Side-chain swaps in a minibinder against a RidA family protein

The target was a RidA family protein from Phenylobacterium sp.

Target sequence: MTETRTIKRVPHPWKHVKGRSAGSIHGDLVWLAGVADTDAPDIDVQTTDLFAKLDRLLADAGADRTRILSASIHLADLKDKPVFDRAWDRWVGDDPAHWPQRTCVGGELIGRYLVEIKLVATRR

Starting binder sequence: SLPGVPPEDRPYVERVNAMSDEEAVDVMRKALRAAGLPADPALSFSDEVDLYGFDETTRVLVEYLKAQ

The two are predicted to dock like this:
Amino acid sequence: MTETRTIKRVPHPWKHVKGRSAGSIHGDLVWLAGVADTDAPDIDVQTTDLFAKLDRLLADAGADRTRILSASIHLADLKDKPVFDRAWDRWVGDDPAHWPQRTCVGGELIGRYLVEIKLVATRR
Amino acid sequence: SLPGVPPEDRPYVERVNAMSDEEAVDVMRKALRAAGLPADPALSFSDEVDLYGFDETTRVLVEYLKAQ
Repeated sequence: MTETRTIKRVPHPWKHVKGRSAGSIHGDLVWLAGVADTDAPDIDVQTTDLFAKLDRLLADAGADRTRILSASIHLADLKDKPVFDRAWDRWVGDDPAHWPQRTCVGGELIGRYLVEIKLVATRR
Repeated sequence: SLPGVPPEDRPYVERVNAMSDEEAVDVMRKALRAAGLPADPALSFSDEVDLYGFDETTRVLVEYLKAQ
């Protein structure tokens, strides 16, 4: 009997962070969300850190960056979009078959976060 | 497991995770104050992690616990 009806959670490393998970896994699908672990005031630094974090979470879930179906990007300041997009393009690579559907909007983020990403991926 | 937590920090993260919610937020506030950072009594553990970020909150907690 498979566990495809069970929702698995990707927990936050701090148990006391309540009310949300870093992700969910159900059947073939993975939902992940996050901000950088660093609060450095530099979009390139935060984006690079977040991509490394997302790579680890994707791998733990049996996916990878080539299997992202959809990504929602929030930037604290849309003037950062050219720098973010340069890092994004390097991260997703040059094969159009691997390019996820994507949106990017501006909006106030909590704390010192400059970028937040939510994504859906498919597991191998 | 504790993804993204350096191995040397894991025992301290585990120690905080074993605390009650009330004890953990109290330790977080003490750690922030020892680091010279504001510790607003209205903020939860979650709020402080959101405000300062994962790396800084982990650093202040670990440093505080090492000094005890």

Every structure and effect on binding described here was predicted rather than measured, and is at best a reasonable guess.

1. Glu56Gln changed a residue in the binder's fourth helix that formed a salt bridge with target Arg112 but also lay near the negatively charged target Asp39. Predicted affinity was about the same, and the starting sequence remained the working design. Gln56 only grazed Asp39 and had no salt bridge. Removing the charge probably gave up an attraction and a repulsion of similar size.

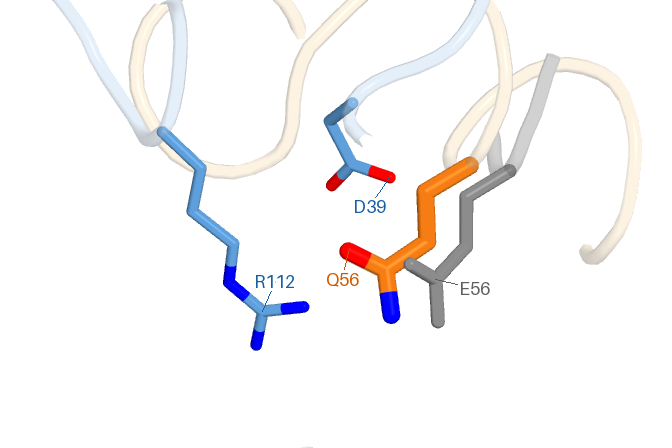
Glu56Gln beside target Asp39 and Arg112, with the old side chain in gray, the new one in orange and target residues in blue. In every panel, a dashed line is a polar contact in that particular model; the text follows the consensus of the predictions, so the two can differ.

2. Asn17Ser shortened a first-helix residue that hydrogen-bonded to the backbone of target Pro13 and Lys15 and rested against Trp14 and Lys15. The variant was predicted to bind about as tightly as the working design and was not kept. Ser17 retained only a main-chain hydrogen bond to target Lys15, which suggested that the asparagine's side-chain bonds were dispensable.

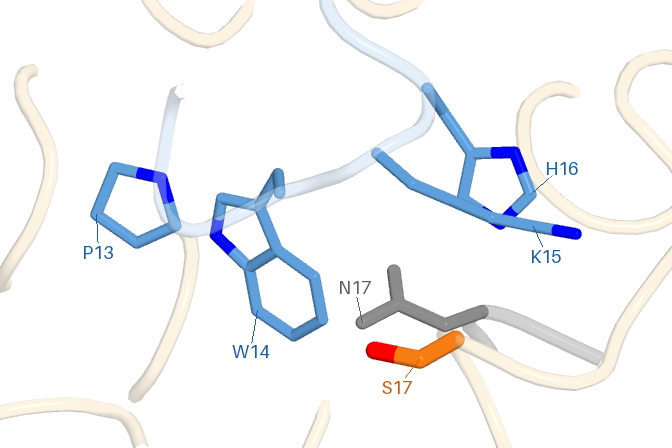
Asn17Ser with target Pro13, Trp14, Lys15 and His16.

3. Leu2Glu/Val13Ile altered a loop leucine that brushed target Pro13 and a first-helix valine that lay against target Trp14. Predicted affinity hardly moved, and neither swap was carried forward. Glu2 had no lasting contact with the target, while Ile13 stayed on Trp14, although binder Thr58 lost its hydrogen bond to that residue. A slightly larger hydrophobic side chain seemed tolerable at binder position 13, at least in this pairing.

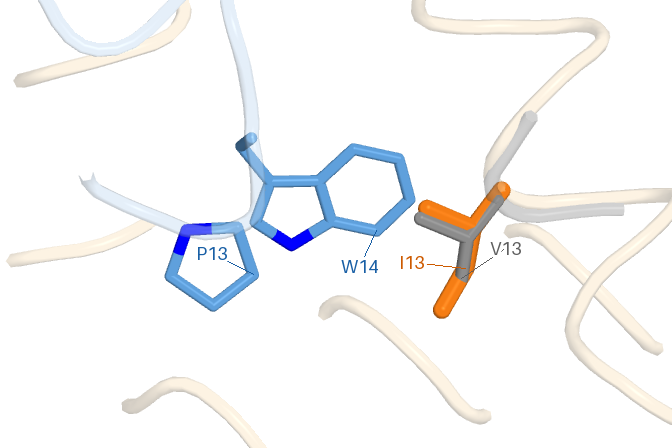
Val13Ile next to target Pro13 and Trp14.

4. Asn17Gly removed the side chain that reached the backbone of target Pro13 and Lys15. Predicted affinity fell, so Asn17 stayed. Gly17 made only glancing contact with target Lys15 and His16. Since serine had also given up the side-chain bonds without a penalty, the likelier cause was glycine's flexibility, which can loosen a helix, or the complete absence of a side chain.

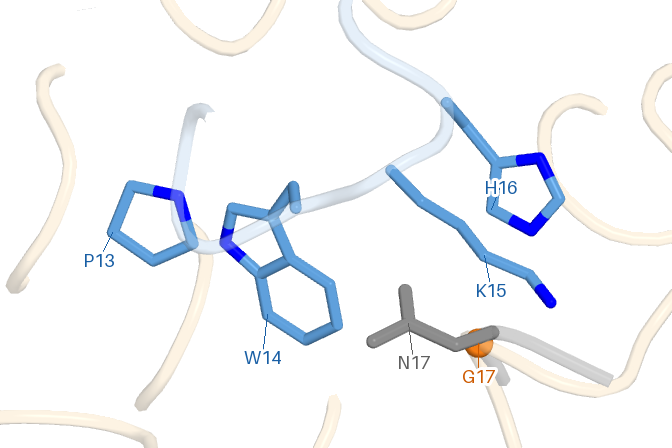
Asn17Gly alongside the target stretch from Pro13 to His16.

5. Asp50Val replaced a third-helix residue that formed a salt bridge with target Arg20 and touched target Ile110. This variant was predicted to bind more weakly and was dropped. Val50 still met Ile110 but could not pair with the arginine, and binder Thr58 lost its hydrogen bond to target Trp14. Hydrophobic contact apparently did not make up for the missing charge pair.

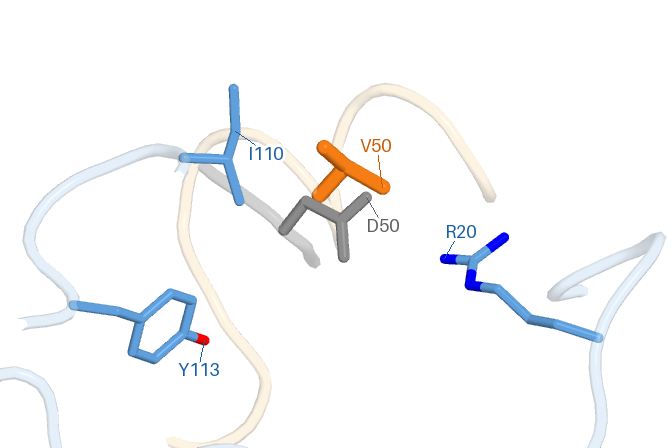
Asp50Val among target Arg20, Ile110 and Tyr113.

6. Leu51Ala/Glu56Asp trimmed a third-helix leucine that skimmed target Gly111 and Arg112, along with the glutamate near target Asp39 and Arg112. Predicted affinity fell, and the working design stood. Ala51 had no stable target contact, and Asp56 lost the salt bridge to Arg112 while remaining close to Asp39. Keeping the repulsion without the attraction was a plausible cost, but it could not be separated from the loss of the leucine.

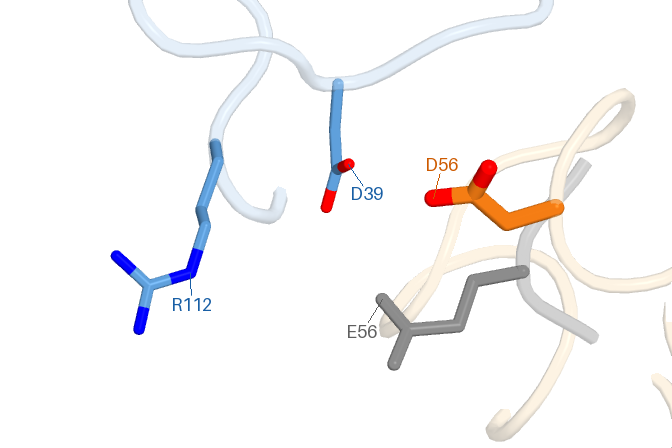
Glu56Asp with target Asp39 and Arg112.

7. Asp21Gln/Phe45His changed two binder residues facing the same target loop. Asp21, in the second helix, hydrogen-bonded to target His16 and formed a salt bridge with Lys18, while Phe45, in the third, nestled against target Trp14, His16 and Val17. The variant was predicted to bind far more weakly and was discarded. It could not be placed reliably on the target, so its contacts were unknown. Losing the charge pair, making the ring more polar, or both could have been responsible.

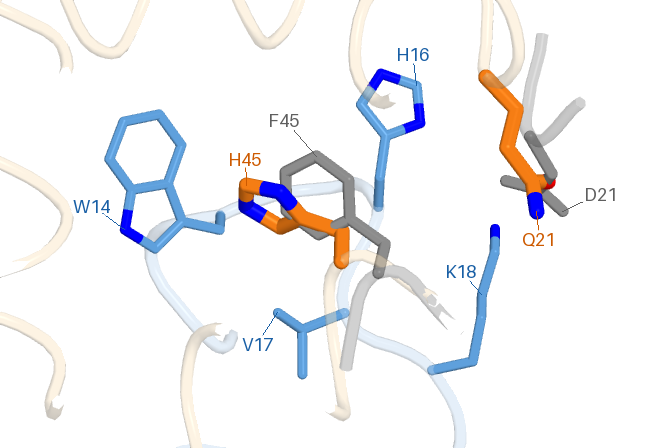
Phe45His and Asp21Gln with target Trp14, His16, Val17 and Lys18.

8. Ala24Val/Asp50Glu enlarged the second-helix alanine that sat against target His16 and the aspartate that contacted target Arg20 and Ile110. Predicted affinity fell, and neither swap was kept. Both new residues preserved those contacts, and Glu50 added a backbone hydrogen bond to target Tyr113, but binder Thr58 no longer hydrogen-bonded to target Trp14. Extra bulk at either site may have nudged the binder out of its earlier fit.

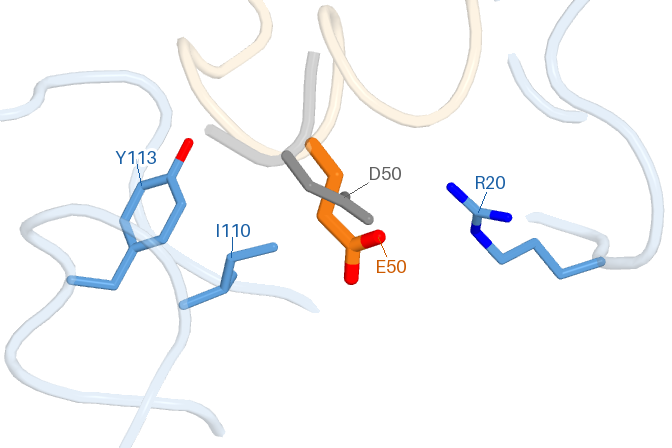
Asp50Glu near target Arg20, Ile110 and Tyr113.

9. Phe45Ile/Tyr52Glu took two aromatic rings from the third helix, the first in contact with target Trp14, His16 and Val17 and the second just within reach of target Asp39. Predicted affinity fell steeply, and the pair was set aside. No trustworthy bound arrangement emerged. Both variants lacking Phe45 had now fared very poorly, hinting that its ring mattered, but neither isolated it, and a new negative charge near Asp39 could also have hurt.

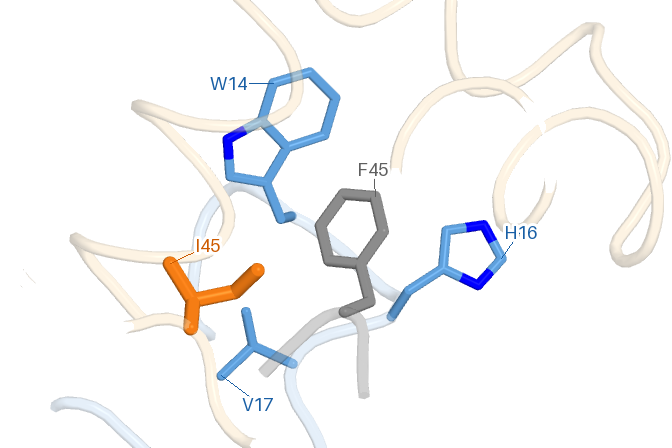
Phe45Ile with target Trp14, His16 and Val17, the variant overlaid on the earlier design's pose.

10. Glu56Arg reversed the charge of the binder residue that paired with target Arg112 and lay close to target Asp39. The variant was predicted to bind more tightly and became the working design. Binder Arg56 now formed a salt bridge with Asp39, at the price of sitting near the similarly charged Arg112. With glutamine having made no difference, the gain probably came from the new pairing itself, perhaps because the long arginine could reach Asp39 while limiting the repulsion.

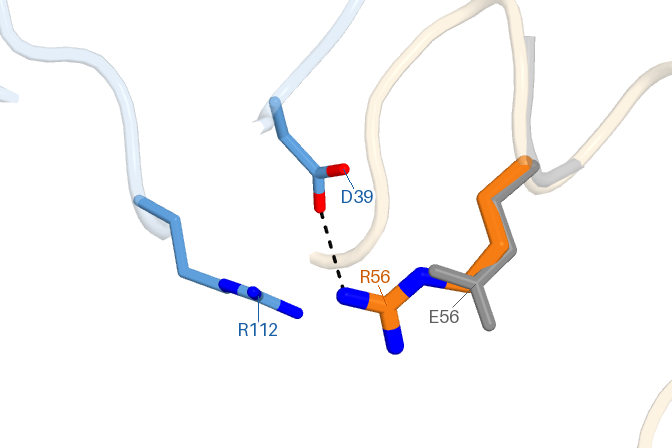
Glu56Arg beside target Asp39 and Arg112.

11. Pro6Asp/Met28Leu changed a residue in the binder's opening loop and another in its second helix, neither in sustained contact with the target. Predicted affinity rose, and both swaps joined the working design. Asp6 and Leu28 likewise stayed clear of the interface, so contacts did not explain the gain. Either might have helped the binder hold its own fold.

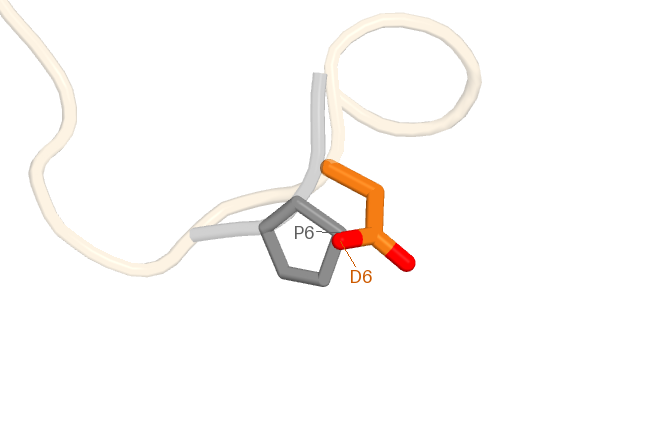
Pro6Asp, with no target residue near enough to be drawn.

12. Asn17Tyr put a large ring in place of the asparagine that lay along target Pro13, Trp14 and Lys15. The variant was predicted to bind much more weakly and was not adopted. Tyr17 still touched Trp14 and Lys15 but made no side-chain bonds to the target backbone, and binder Ser46 lost its hydrogen bond to the backbone of target His16. Given that serine had been tolerated, the ring's bulk probably disturbed the seating of this loop, despite some new hydrophobic contacts elsewhere.

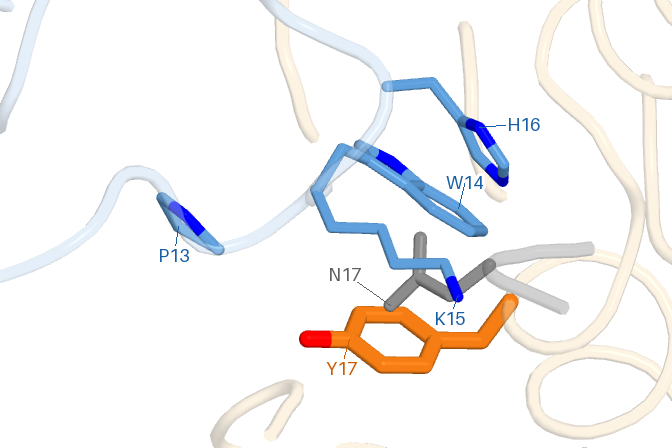
Asn17Tyr with target Pro13, Trp14, Lys15 and His16.

13. Leu61Ile moved the branch point of a fourth-helix side chain that leaned on target Trp14. Predicted affinity rose, and Ile61 was carried forward. The isoleucine touched the same tryptophan, and no other contact changed. Its shape may have matched the indole ring more closely, though the contacts alone did not show why.

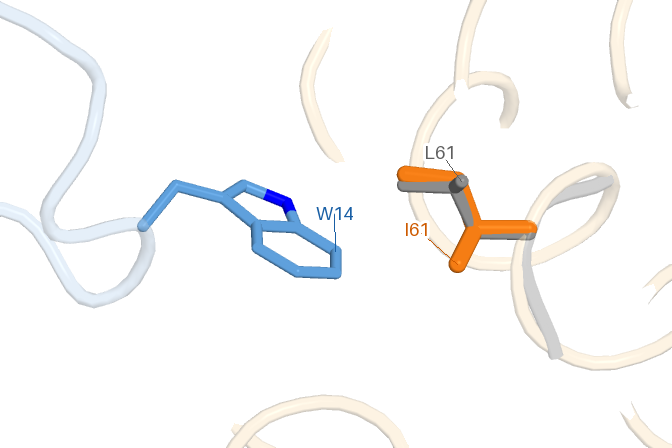
Leu61Ile against target Trp14.

14. Phe54Ser removed a fourth-helix ring that spanned target His12, Pro13, Trp14 and Asp37. Predicted affinity fell sharply, and Phe54 was retained. Ser54 scarcely reached any of those residues. The small polar side chain presumably left a gap where the phenylalanine had filled the space between two target loops.

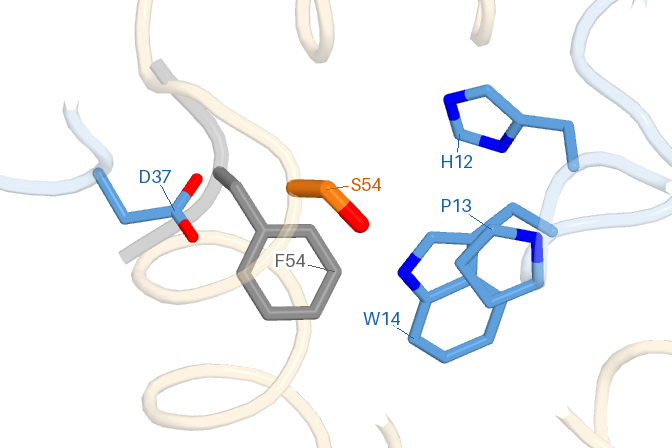
Phe54Ser among target His12, Pro13, Trp14 and Asp37.

15. Val16Ile/Ile61Leu enlarged a first-helix valine that touched target Trp14 and made a backbone hydrogen bond to target His16, and restored leucine at binder position 61, also against Trp14. The variant was predicted to bind more weakly, leaving the working design as it was. Both positions kept their contacts. Undoing the favorable swap at position 61 probably contributed, but this variant alone could not apportion the loss.

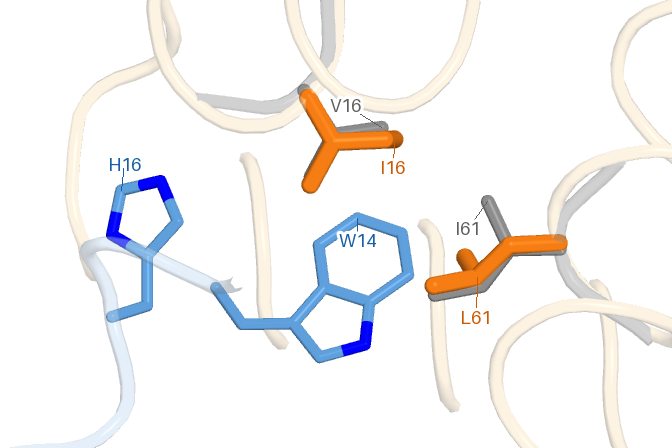
Val16Ile and Ile61Leu with target Trp14 and His16.

16. Asp55Tyr replaced a fourth-helix residue that lay against target Asp37 and Thr38 and shared a backbone-to-backbone hydrogen bond with Asp37, despite their matching charges. Predicted affinity fell a long way, and the swap was dropped. Tyr55 spread over target Asp37, Thr38 and Asp39 and made a backbone hydrogen bond to Tyr113, but the bond to Asp37 was gone. Binder Phe54 also left Asp37, and binder Arg56 lost its salt bridge to Asp39. The ring seemed to have displaced this part of the helix, outweighing any relief from repulsion.

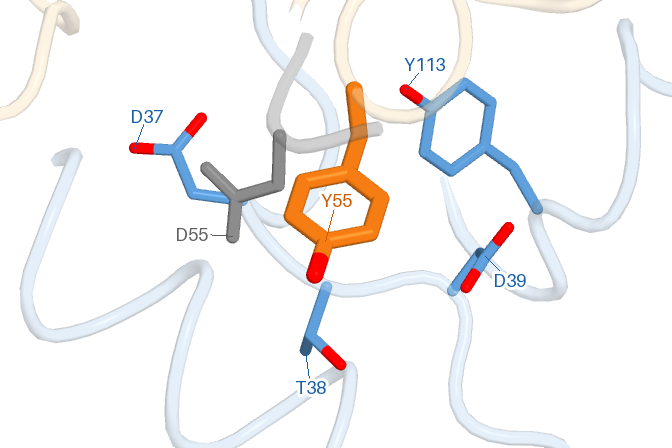
Asp55Tyr near target Asp37, Thr38, Asp39 and Tyr113.

17. Val16Ile, now on its own, added a carbon to the valine that contacted target Trp14 and His16. The variant was predicted to bind more weakly, so Val16 stayed. Ile16 made the same contacts and binder Phe54 gained a backbone hydrogen bond with target Asp37, but binder Thr58 lost its bond to Trp14. The larger side chain may have crowded the tryptophan. The Thr58 bond was unlikely to be the whole explanation, since variant 3 had lost it at no apparent cost.

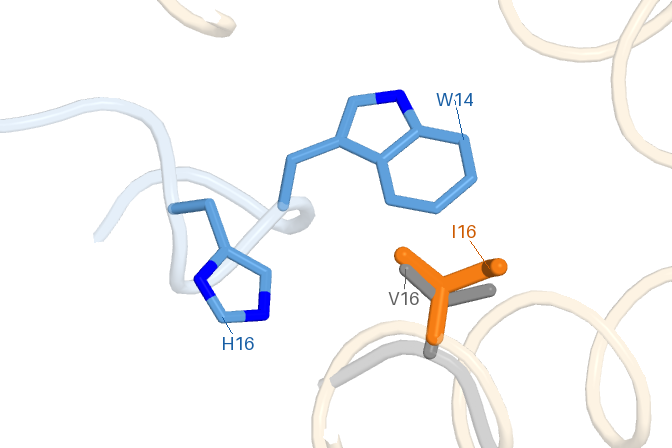
Val16Ile beside target Trp14 and His16.

18. Val13Lys introduced a long, charged side chain where the first-helix valine met target Trp14. Predicted affinity fell markedly, and the working design was unchanged. Lys13 touched both Pro13 and Trp14 of the target, so no lost contact accounted for the result. As isoleucine had been tolerated in variant 3, the likely cost was placing a charge in a hydrophobic patch, partly shielded from water.

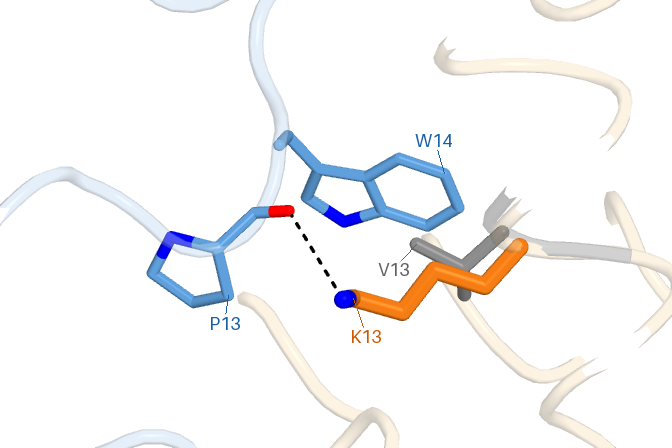
Val13Lys with target Pro13 and Trp14.

19. Val16Asn put a polar residue of similar size in place of the valine lying on target Trp14 and backbone-bonded to target His16. This variant was predicted to bind more weakly and was not kept. Asn16 preserved both contacts, and binder Asn17 gained a backbone hydrogen bond to His16. Together with the isoleucine result, this suggested that the position called for a side chain both compact and nonpolar.

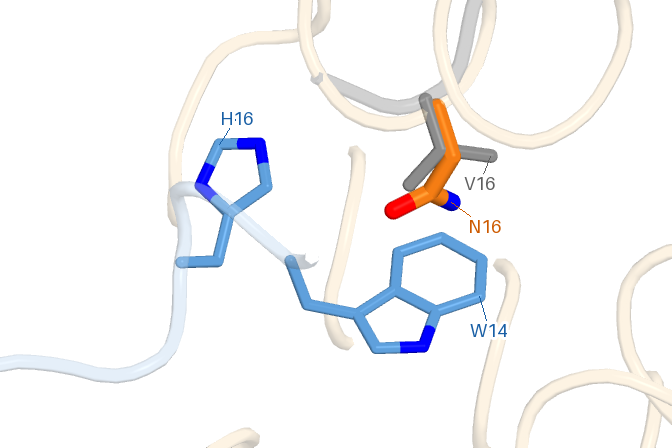
Val16Asn next to target Trp14 and His16.

The best design overall was variant 13, which carried Pro6Asp/Met28Leu/Glu56Arg/Leu61Ile. It was predicted to bind far more tightly than the starting design, and its interface was modelled with confidence.

Final binder sequence: SLPGVDPEDRPYVERVNAMSDEEAVDVLRKALRAAGLPADPALSFSDEVDLYGFDRTTRVIVEYLKAQ

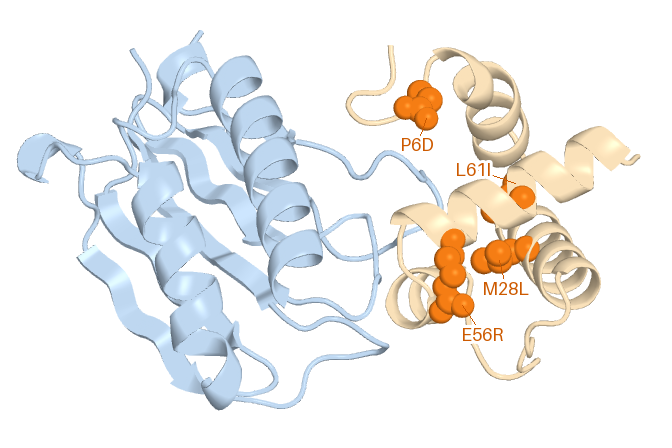
The whole final complex, with the target in pale blue, the binder in pale orange and the side chains that differ from the start as orange spheres.

The predictions favored a binder that enclosed target Trp14 in closely fitted, mostly nonpolar side chains: Val13, Val16, Phe45, Phe54, Thr58 and Ile61. Binder position 54 did far better with a large ring than with serine, position 16 preferred valine to a larger or more polar residue, and position 61 preferred isoleucine to leucine. Position 13 appeared to accept either valine or isoleucine. Phe45 also looked worth keeping, as did binder Asp21 opposite target His16 and Lys18, although both were changed only in paired swaps. Binder position 17 suited a modest polar side chain, either asparagine or serine.

Around that core, the predictions favored aspartate at binder position 50 to pair with target Arg20, arginine at position 56 to pair with target Asp39, and aspartate over tyrosine at position 55, where the backbone bonded to target Asp37. Binder Asp6 and Leu28 helped when introduced together, without steady contact with the target. The swaps to avoid were lysine at binder position 13, glycine at 17, bulky rings at 17 or 55, and removal of the ring at 54 or the charge at 50. Several variants gained contacts and still lost predicted affinity, so fit and matching chemistry appeared to matter more than simply touching more of the target.